A histidine sat beside a patch of valine and isoleucine on a helical face of the antirestriction protein from Xylella fastidiosa, offering both a ring to lie against and a partner for hydrogen bonding. This face was the binding site for a designed nanobody. All structures and outcomes described here came from prediction, with each effect judged by comparing computed interfaces, and none was measured.

Target sequence: MNTPKNPITVSEVPEGDLGFMLTQLREDLIIRSESVICIWMRRLCKHYSGALWHYYRLSNGGFYMAPDLDELLEIQVDGNGFNGKMSADAAGIVATLFGLNHLVTEVAERDAVEVLIKRHELLYEFAIGHPEATAIFDAID

Starting nanobody: QLQLVESGGGLVQAGGSMRLSCAASRNIRFFLVGWHRQAPGKQRELVAKIYMKSANYADSVKGRFTISRDNTKNTVYLQMNSLKVEDTAVYYCAAYRARTSEDYWGQGTQVTVSS

This is the structural model for those sequences.
Amino acid sequence: MNTPKNPITVSEVPEGDLGFMLTQLREDLIIRSESVICIWMRRLCKHYSGALWHYYRLSNGGFYMAPDLDELLEIQVDGNGFNGKMSADAAGIVATLFGLNHLVTEVAERDAVEVLIKRHELLYEFAIGHPEATAIFDAID
Amino acid sequence: QLQLVESGGGLVQAGGSMRLSCAASRNIRFFLVGWHRQAPGKQRELVAKIYMKSANYADSVKGRFTISRDNTKNTVYLQMNSLKVEDTAVYYCAAYRARTSEDYWGQGTQVTVSS
């Protein structure tokens, strides 16, 4: 794969933008997606005790969620043996990738599968250019 | 264009095991890959599906079949254990690319389970 010619930019979605997630996922998937992503954060980070989460908009049409934390998070992934520290931003990307991946095989309807794979792929593409890409891709391997 | 080639089918006694392979002609990272089967006179049914690290199964095969993938070989496997006569079918590999709404199908491989 060639590198993108234009970098994918990111911006935080304002707390008052209640309609953002309707641009990303079918209405019936939004609450389930948020729940699964947060469950994945708890699985990945043993010392995680909760935080306020923010949504991030990607210029390629994707999104992710990340907790509002200043410390590095220790991420442990069963199955591939990853154990490492990353920012809360990177950890949020990892949790969102795992959550969307989980949901793709959970849903039966073709249109639900389609939207979930689309958002997963767009986030995956953003992650390639992330400053912590090595840690992110080692974690999701 | 994506080509899928199934292999590993054949004749096996009930209670036995068999592994099917689906070799893809290129990277299938963002494809939803599934094994389907069609017995004579029946409609094609989904058996198992995998997307990256997650898999799901039809109730009729849960606990007996396992879908997996080898990213270095662009290959998806179906491990079938405790085979029953009703598992007799042509097994097809299918890959769905959501971004382009493209479906790709292999030619199928016959699995015959004898009592």

Residues are numbered sequentially along each chain, without an antibody numbering scheme. In the starting model, the binder's CDR2 loop covered that histidine, His120, along with target Asn101, Val104 and Thr105. CDR1 reached target Glu121 and Tyr124, while CDR3 ran along the stretch from Arg110 to Glu125. Each mutant was made from the best design so far, the incumbent.

## Mutant 1: M52F/N56K

In CDR2, binder Met52 lay against target His120 and Tyr124, while binder Asn56 touched target Thr105 and hydrogen-bonded to its backbone. The binder bearing M52F/N56K outperformed the starting design in the prediction and became the incumbent. Phe52 kept the same neighbours, and Lys56 still touched Thr105 but lacked the hydrogen bond. A phenyl ring may have suited the target's aromatic side chains better than a flexible thioether, although neither substitution was tested alone.

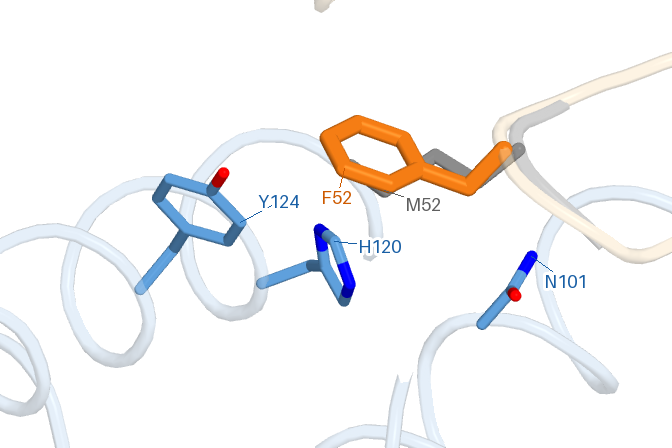
M52F beside target Asn101, His120 and Tyr124, with the old side chain in gray, the new one in orange and target residues in blue. Here and below, any dashes link polar atoms that lie close in one sampled model; the text follows the consensus of the predictions, so the two can differ.

## Mutant 2: Y51S

Binder Tyr51, also in CDR2, nestled among target Asn101, Val104, Ile117 and His120. Its side chain hydrogen-bonded to His120 and its backbone to Asn101. The predicted effect of Y51S on binding, judged against the incumbent, was a large reduction. No reliable bound arrangement emerged. Serine retained a hydroxyl but was probably too short to reach the histidine or cover the nonpolar patch.

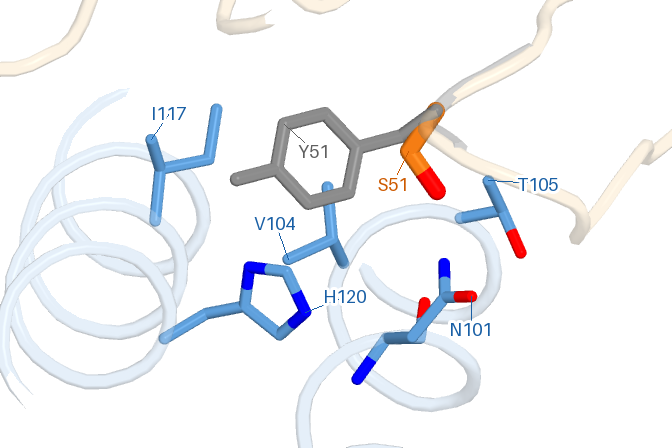
Y51S laid onto the earlier design's pose, with target Asn101, Val104, Thr105, Ile117 and His120.

## Mutant 3: A55G/D103Y

Binder Ala55 in CDR2 only grazed target Thr105, whereas Asp103 in CDR3 formed a salt bridge with target Arg110. A55G/D103Y left the nanobody a far weaker predicted binder, and its position on the target became uncertain. Tyrosine removed the charge that had complemented the arginine, and glycine may have loosened CDR2. Either could have been responsible.

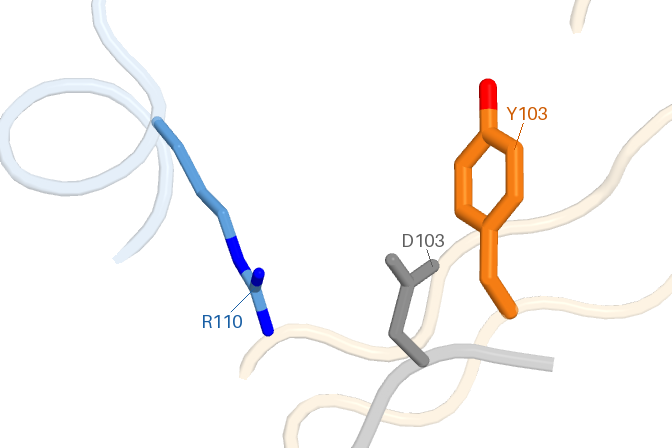
D103Y with target Arg110.

## Mutant 4: R29Y/D103E

Binder Arg29 in CDR1 hydrogen-bonded to target Tyr124, and binder Asp103 paired with target Arg110. The predicted change in binding for R29Y/D103E was a large decrease. Yet Tyr29 both hydrogen-bonded to Tyr124 and rested against it, and Glu103 preserved the salt bridge. Elsewhere, binder Tyr96 lost contact with target Val113. These modest differences did not readily explain so large a loss.

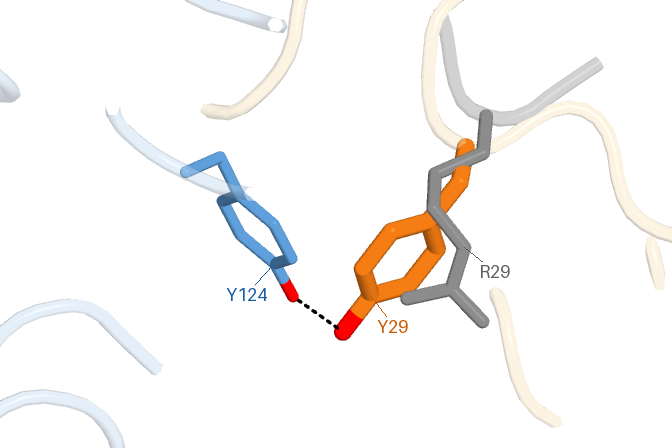
R29Y with target Tyr124.

## Mutant 5: S54T

Binder Ser54 in CDR2 lay against target Asn101 and Thr105, with a hydrogen bond to the asparagine. Predicted affinity after S54T was reduced, so serine stayed. Thr54 kept those interactions and also reached target His102. The contacts gave no clear cause, though the added methyl group may have crowded a closely fitted turn.

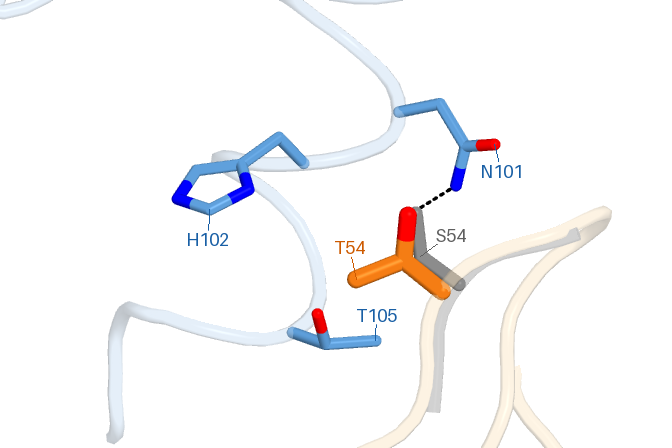
S54T with target Asn101, His102 and Thr105.

## Mutant 6: R29Y/F30W

In the binder's CDR1, Arg29 hydrogen-bonded to target Tyr124, and Phe30 leaned on target Glu121 and Tyr124. The R29Y/F30W form was predicted to grip the target far less tightly than the incumbent. It could not be placed with confidence. The bulkier rings may have overfilled the space around Tyr124. Both mutants containing R29Y had fared badly, which cast suspicion on that substitution without isolating it.

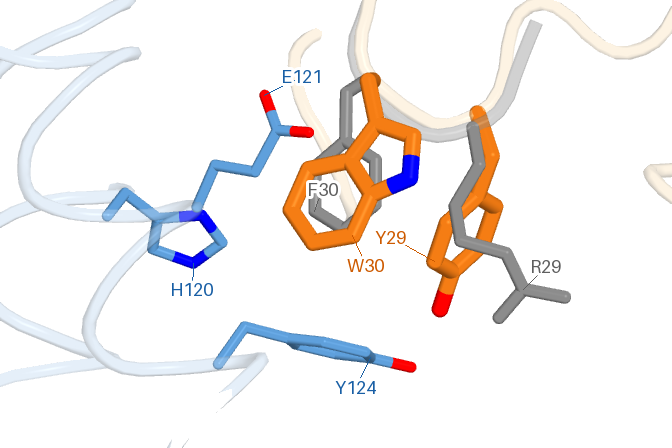
R29Y/F30W laid onto the earlier design's pose, with target His120, Glu121 and Tyr124.

## Mutant 7: F30T/Y51W

Binder Phe30 contacted target Glu121 and Tyr124, while binder Tyr51 covered target Val104 and Ile117 and hydrogen-bonded to His120. The binder bearing F30T/Y51W was predicted to underperform the incumbent. Thr30 made no lasting contact, and Trp51 kept the packing and the backbone bond to target Asn101 but lost the bond to His120.

The disturbance spread: binder Phe52 left target Tyr124, binder Ser54 lost its hydrogen bond to Asn101, and binder Arg97 lost its salt bridge to Glu121. Tryptophan may have been a partial stand-in for tyrosine, but its effect could not be separated from the loss of the Phe30 ring.

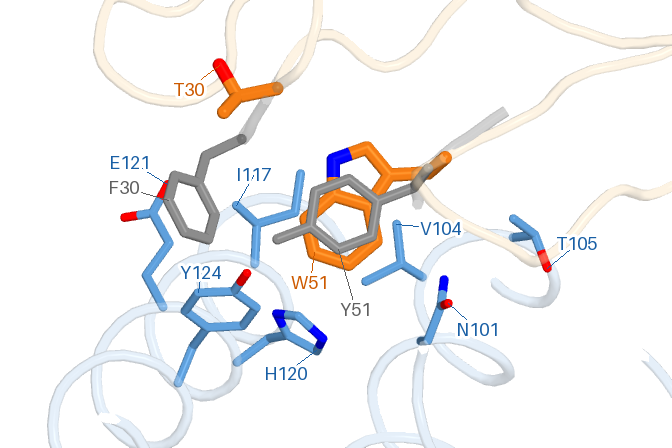
F30T/Y51W with target Asn101, Val104, Thr105, Ile117, His120, Glu121 and Tyr124.

## Mutant 8: R97K

Binder Arg97 in CDR3 formed a salt bridge with target Glu121. The computed effect of R97K on binding was an improvement, and this mutant became the incumbent. Lys97 kept the positive charge but had no persistent contact with the target, so the contacts did not explain the gain. One possibility was that the bridge had been worth little, since an ion pair must repay the cost of shedding water and immobilizing long side chains.

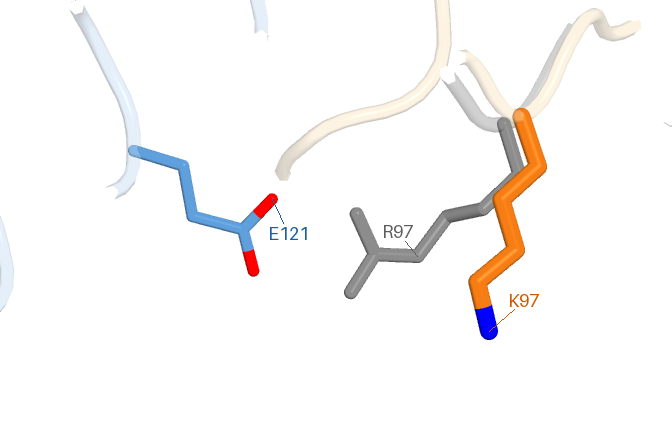
R97K with target Glu121.

## Mutant 9: F30S/L32I

In CDR1, binder Phe30 rested on target Glu121 and Tyr124, and binder Leu32 lightly brushed target Val104, Thr105, Val113 and Ile117. F30S/L32I made the nanobody a much weaker binder in the prediction. The model settled on no dependable complex. Removing the phenyl ring was a plausible cause, although branching closer to the backbone at position 32 may also have mattered.

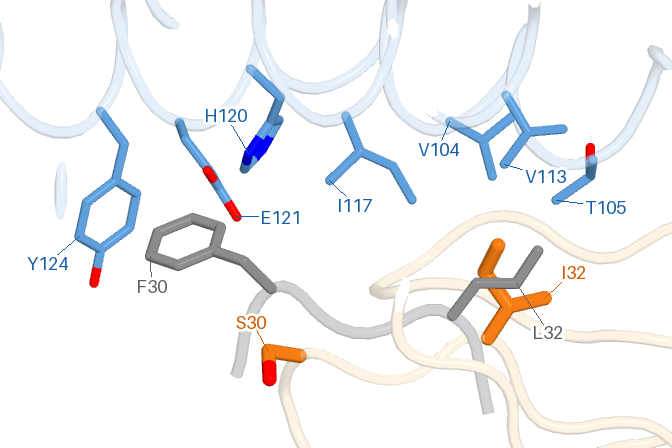
F30S/L32I with target Val104, Thr105, Val113, Ile117, His120, Glu121 and Tyr124.

## Mutant 10: Y51D

In the incumbent, Tyr51 still lay among target Asn101, Val104, Ile117 and His120, hydrogen-bonded to the histidine. For Y51D, the computed change in binding was a steep decrease, with no trustworthy geometry to inspect. Aspartate presumably left the nonpolar patch uncovered, as serine would have, and it also brought a charge poorly suited to that surface.

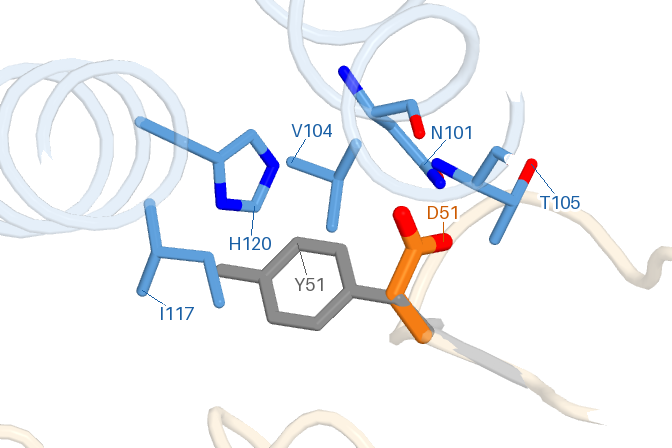
Y51D laid onto the earlier design's pose, with target Asn101, Val104, Thr105, Ile117 and His120.

## Mutant 11: F30I/S101M

Binder Phe30 met target Glu121 and Tyr124, while binder Ser101 in CDR3 hydrogen-bonded to target Glu114. Expected affinity after F30I/S101M was greatly reduced, and the binding mode was unresolved. Isoleucine was nonpolar but lacked a flat aromatic face, and methionine had no hydroxyl to offer the glutamate. Either loss could have contributed.

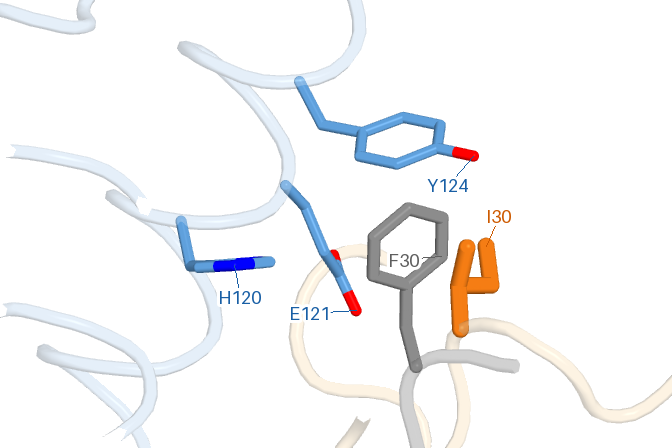
F30I with target His120, Glu121 and Tyr124.

## Mutant 12: Y51V

The ring of binder Tyr51 spanned target Asn101, Val104, Ile117 and His120. The Y51V form was predicted to hold the target much less tightly than the incumbent, and it found no convincing placement. A small nonpolar side chain thus appeared to be no remedy, suggesting that the position needed reach and shape as well as hydrophobicity.

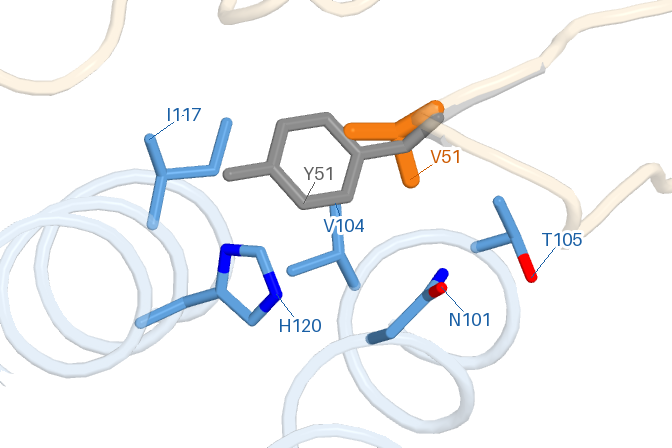
Y51V laid onto the earlier design's pose, with target Asn101, Val104, Thr105, Ile117 and His120.

## Mutant 13: Y51Q/S101R

Binder Tyr51 and Ser101 hydrogen-bonded to target His120 and Glu114, respectively. The binder bearing Y51Q/S101R fell far short of the incumbent in the prediction. Its contacts could not be assigned reliably. In principle, glutamine could bond to histidine and arginine could pair with glutamate, but the single substitutions at position 51 suggested that losing the tyrosine was enough to account for the result.

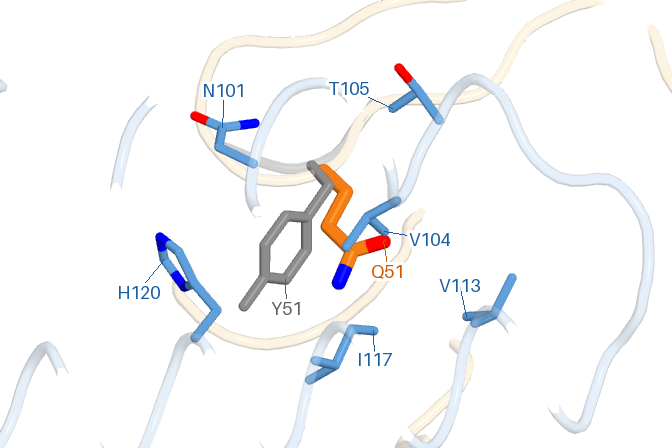
Y51Q laid onto the earlier design's pose, with target Asn101, Val104, Thr105, Val113, Ile117 and His120.

## Mutant 14: Y51F/S101Q

These substitutions again replaced the binder's hydroxyl-bearing partners of target His120 and Glu114. Judged against the incumbent, the modelled effect of Y51F/S101Q on binding was a large reduction. Phe51 retained the tyrosine's packing but lost the hydrogen bond to His120, while binder Gln101 both bonded to Glu114 and lay against it. This pointed to the tyrosine hydroxyl as important, although a penalty from the longer glutamine could not be excluded.

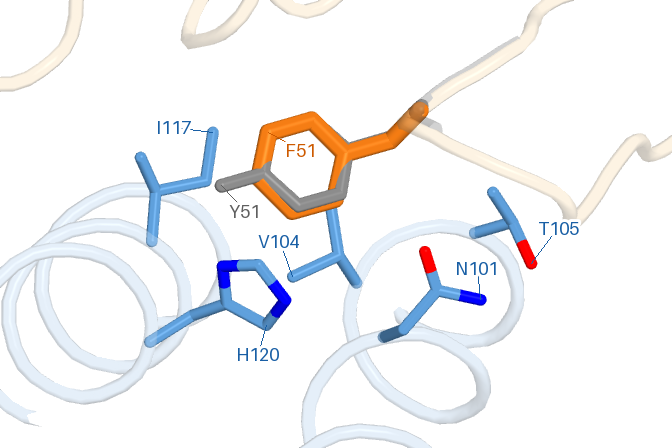
Y51F with target Asn101, Val104, Thr105, Ile117 and His120.

## Mutant 15: F31M/Y96F

Binder Phe31 in CDR1 had no stable contact with the target. Tyr96 in CDR3 lay across target Arg110, Val113 and Glu114 and hydrogen-bonded to the glutamate. F31M/Y96F left the nanobody a stronger predicted binder, and both substitutions were carried forward.

Met31 likewise stayed out of steady contact, and Phe96 kept the packing without the hydrogen bond. Binder Ser101 gained backbone and side-chain hydrogen bonds to Arg110, while binder Arg29 lost its packing against target Tyr124. Removing the hydroxyl may have let CDR3 settle more favourably, but an indirect contribution from Met31 remained possible.

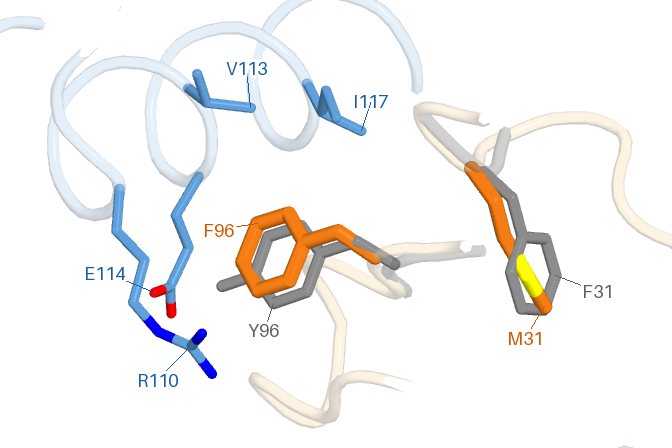
F31M/Y96F with target Arg110, Val113, Glu114 and Ile117.

## Mutant 16: K53N/F96W

Binder Lys53 in CDR2 touched target Asp141 and bonded through its backbone to target Asn101. Binder Phe96 covered target Arg110, Val113 and Glu114. Computed affinity after K53N/F96W was reduced, and the incumbent stood.

Asn53 kept the backbone bond but no longer reached Asp141, while Trp96 kept the same neighbours. Binder Leu32 lost contact with Val113, binder Lys49 lost its bond to the target Thr105 backbone, and binder Ser101 lost its backbone bond to Arg110. The larger indole may have displaced nearby residues, though shortening and neutralizing position 53 could also have been costly.

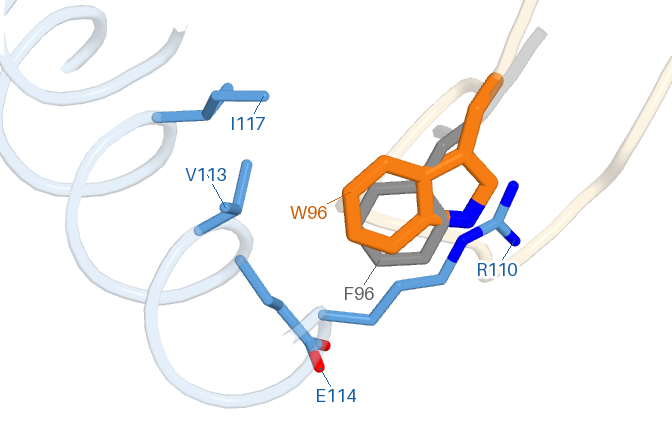
F96W with target Arg110, Val113, Glu114 and Ile117.

## The resulting design and the preferences of the site

The best design was mutant 15, which carried F31M/M52F/N56K/Y96F/R97K. It ranked far above the starting nanobody in predicted binding, and its interface was modelled with confidence.

Final sequence: QLQLVESGGGLVQAGGSMRLSCAASRNIRFMLVGWHRQAPGKQRELVAKIYFKSAKYADSVKGRFTISRDNTKNTVYLQMNSLKVEDTAVYYCAAFKARTSEDYWGQGTQVTVSS

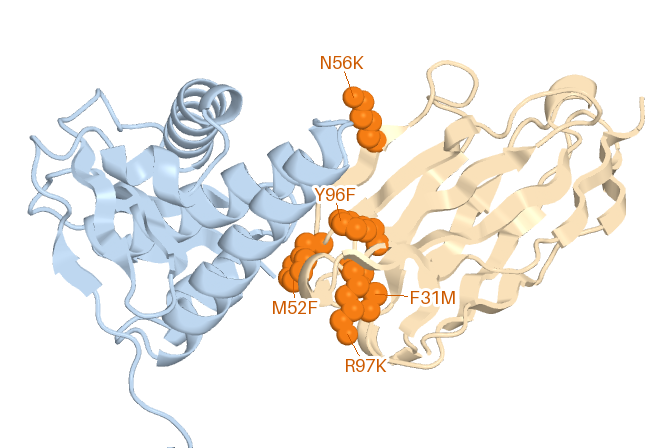
The whole final complex, with the target in pale blue, the binder in pale orange and side chains that differ from the start as orange spheres.

Above all, the predictions favoured tyrosine at binder position 51, with its ring over target Val104 and Ile117 and its hydroxyl at His120. Around it, they favoured a small serine at 54 beside target Asn101 and phenylalanines at 30 and 52 against target Tyr124. The best design also placed lysines at 49, 53 and 56, near the target's Thr105 to Val107 backbone and Asp141. In CDR3, the preferred combination was Phe96 over target Val113, Ser101 bonded to target Arg110 and Glu114, and Asp103 paired with Arg110, with lysine rather than arginine at 97. Only positions 51, 54 and 97 were tested singly, so the other preferences were less certain.

The predictions disfavoured every mutant that replaced binder Arg29, Phe30, Tyr51, Ser101 or Asp103, as well as those with extra bulk at 54 or 96. Nor did they reward contacts for their own sake: Thr54 touched more of the target and ranked lower, whereas Lys97 gave up a salt bridge and ranked higher.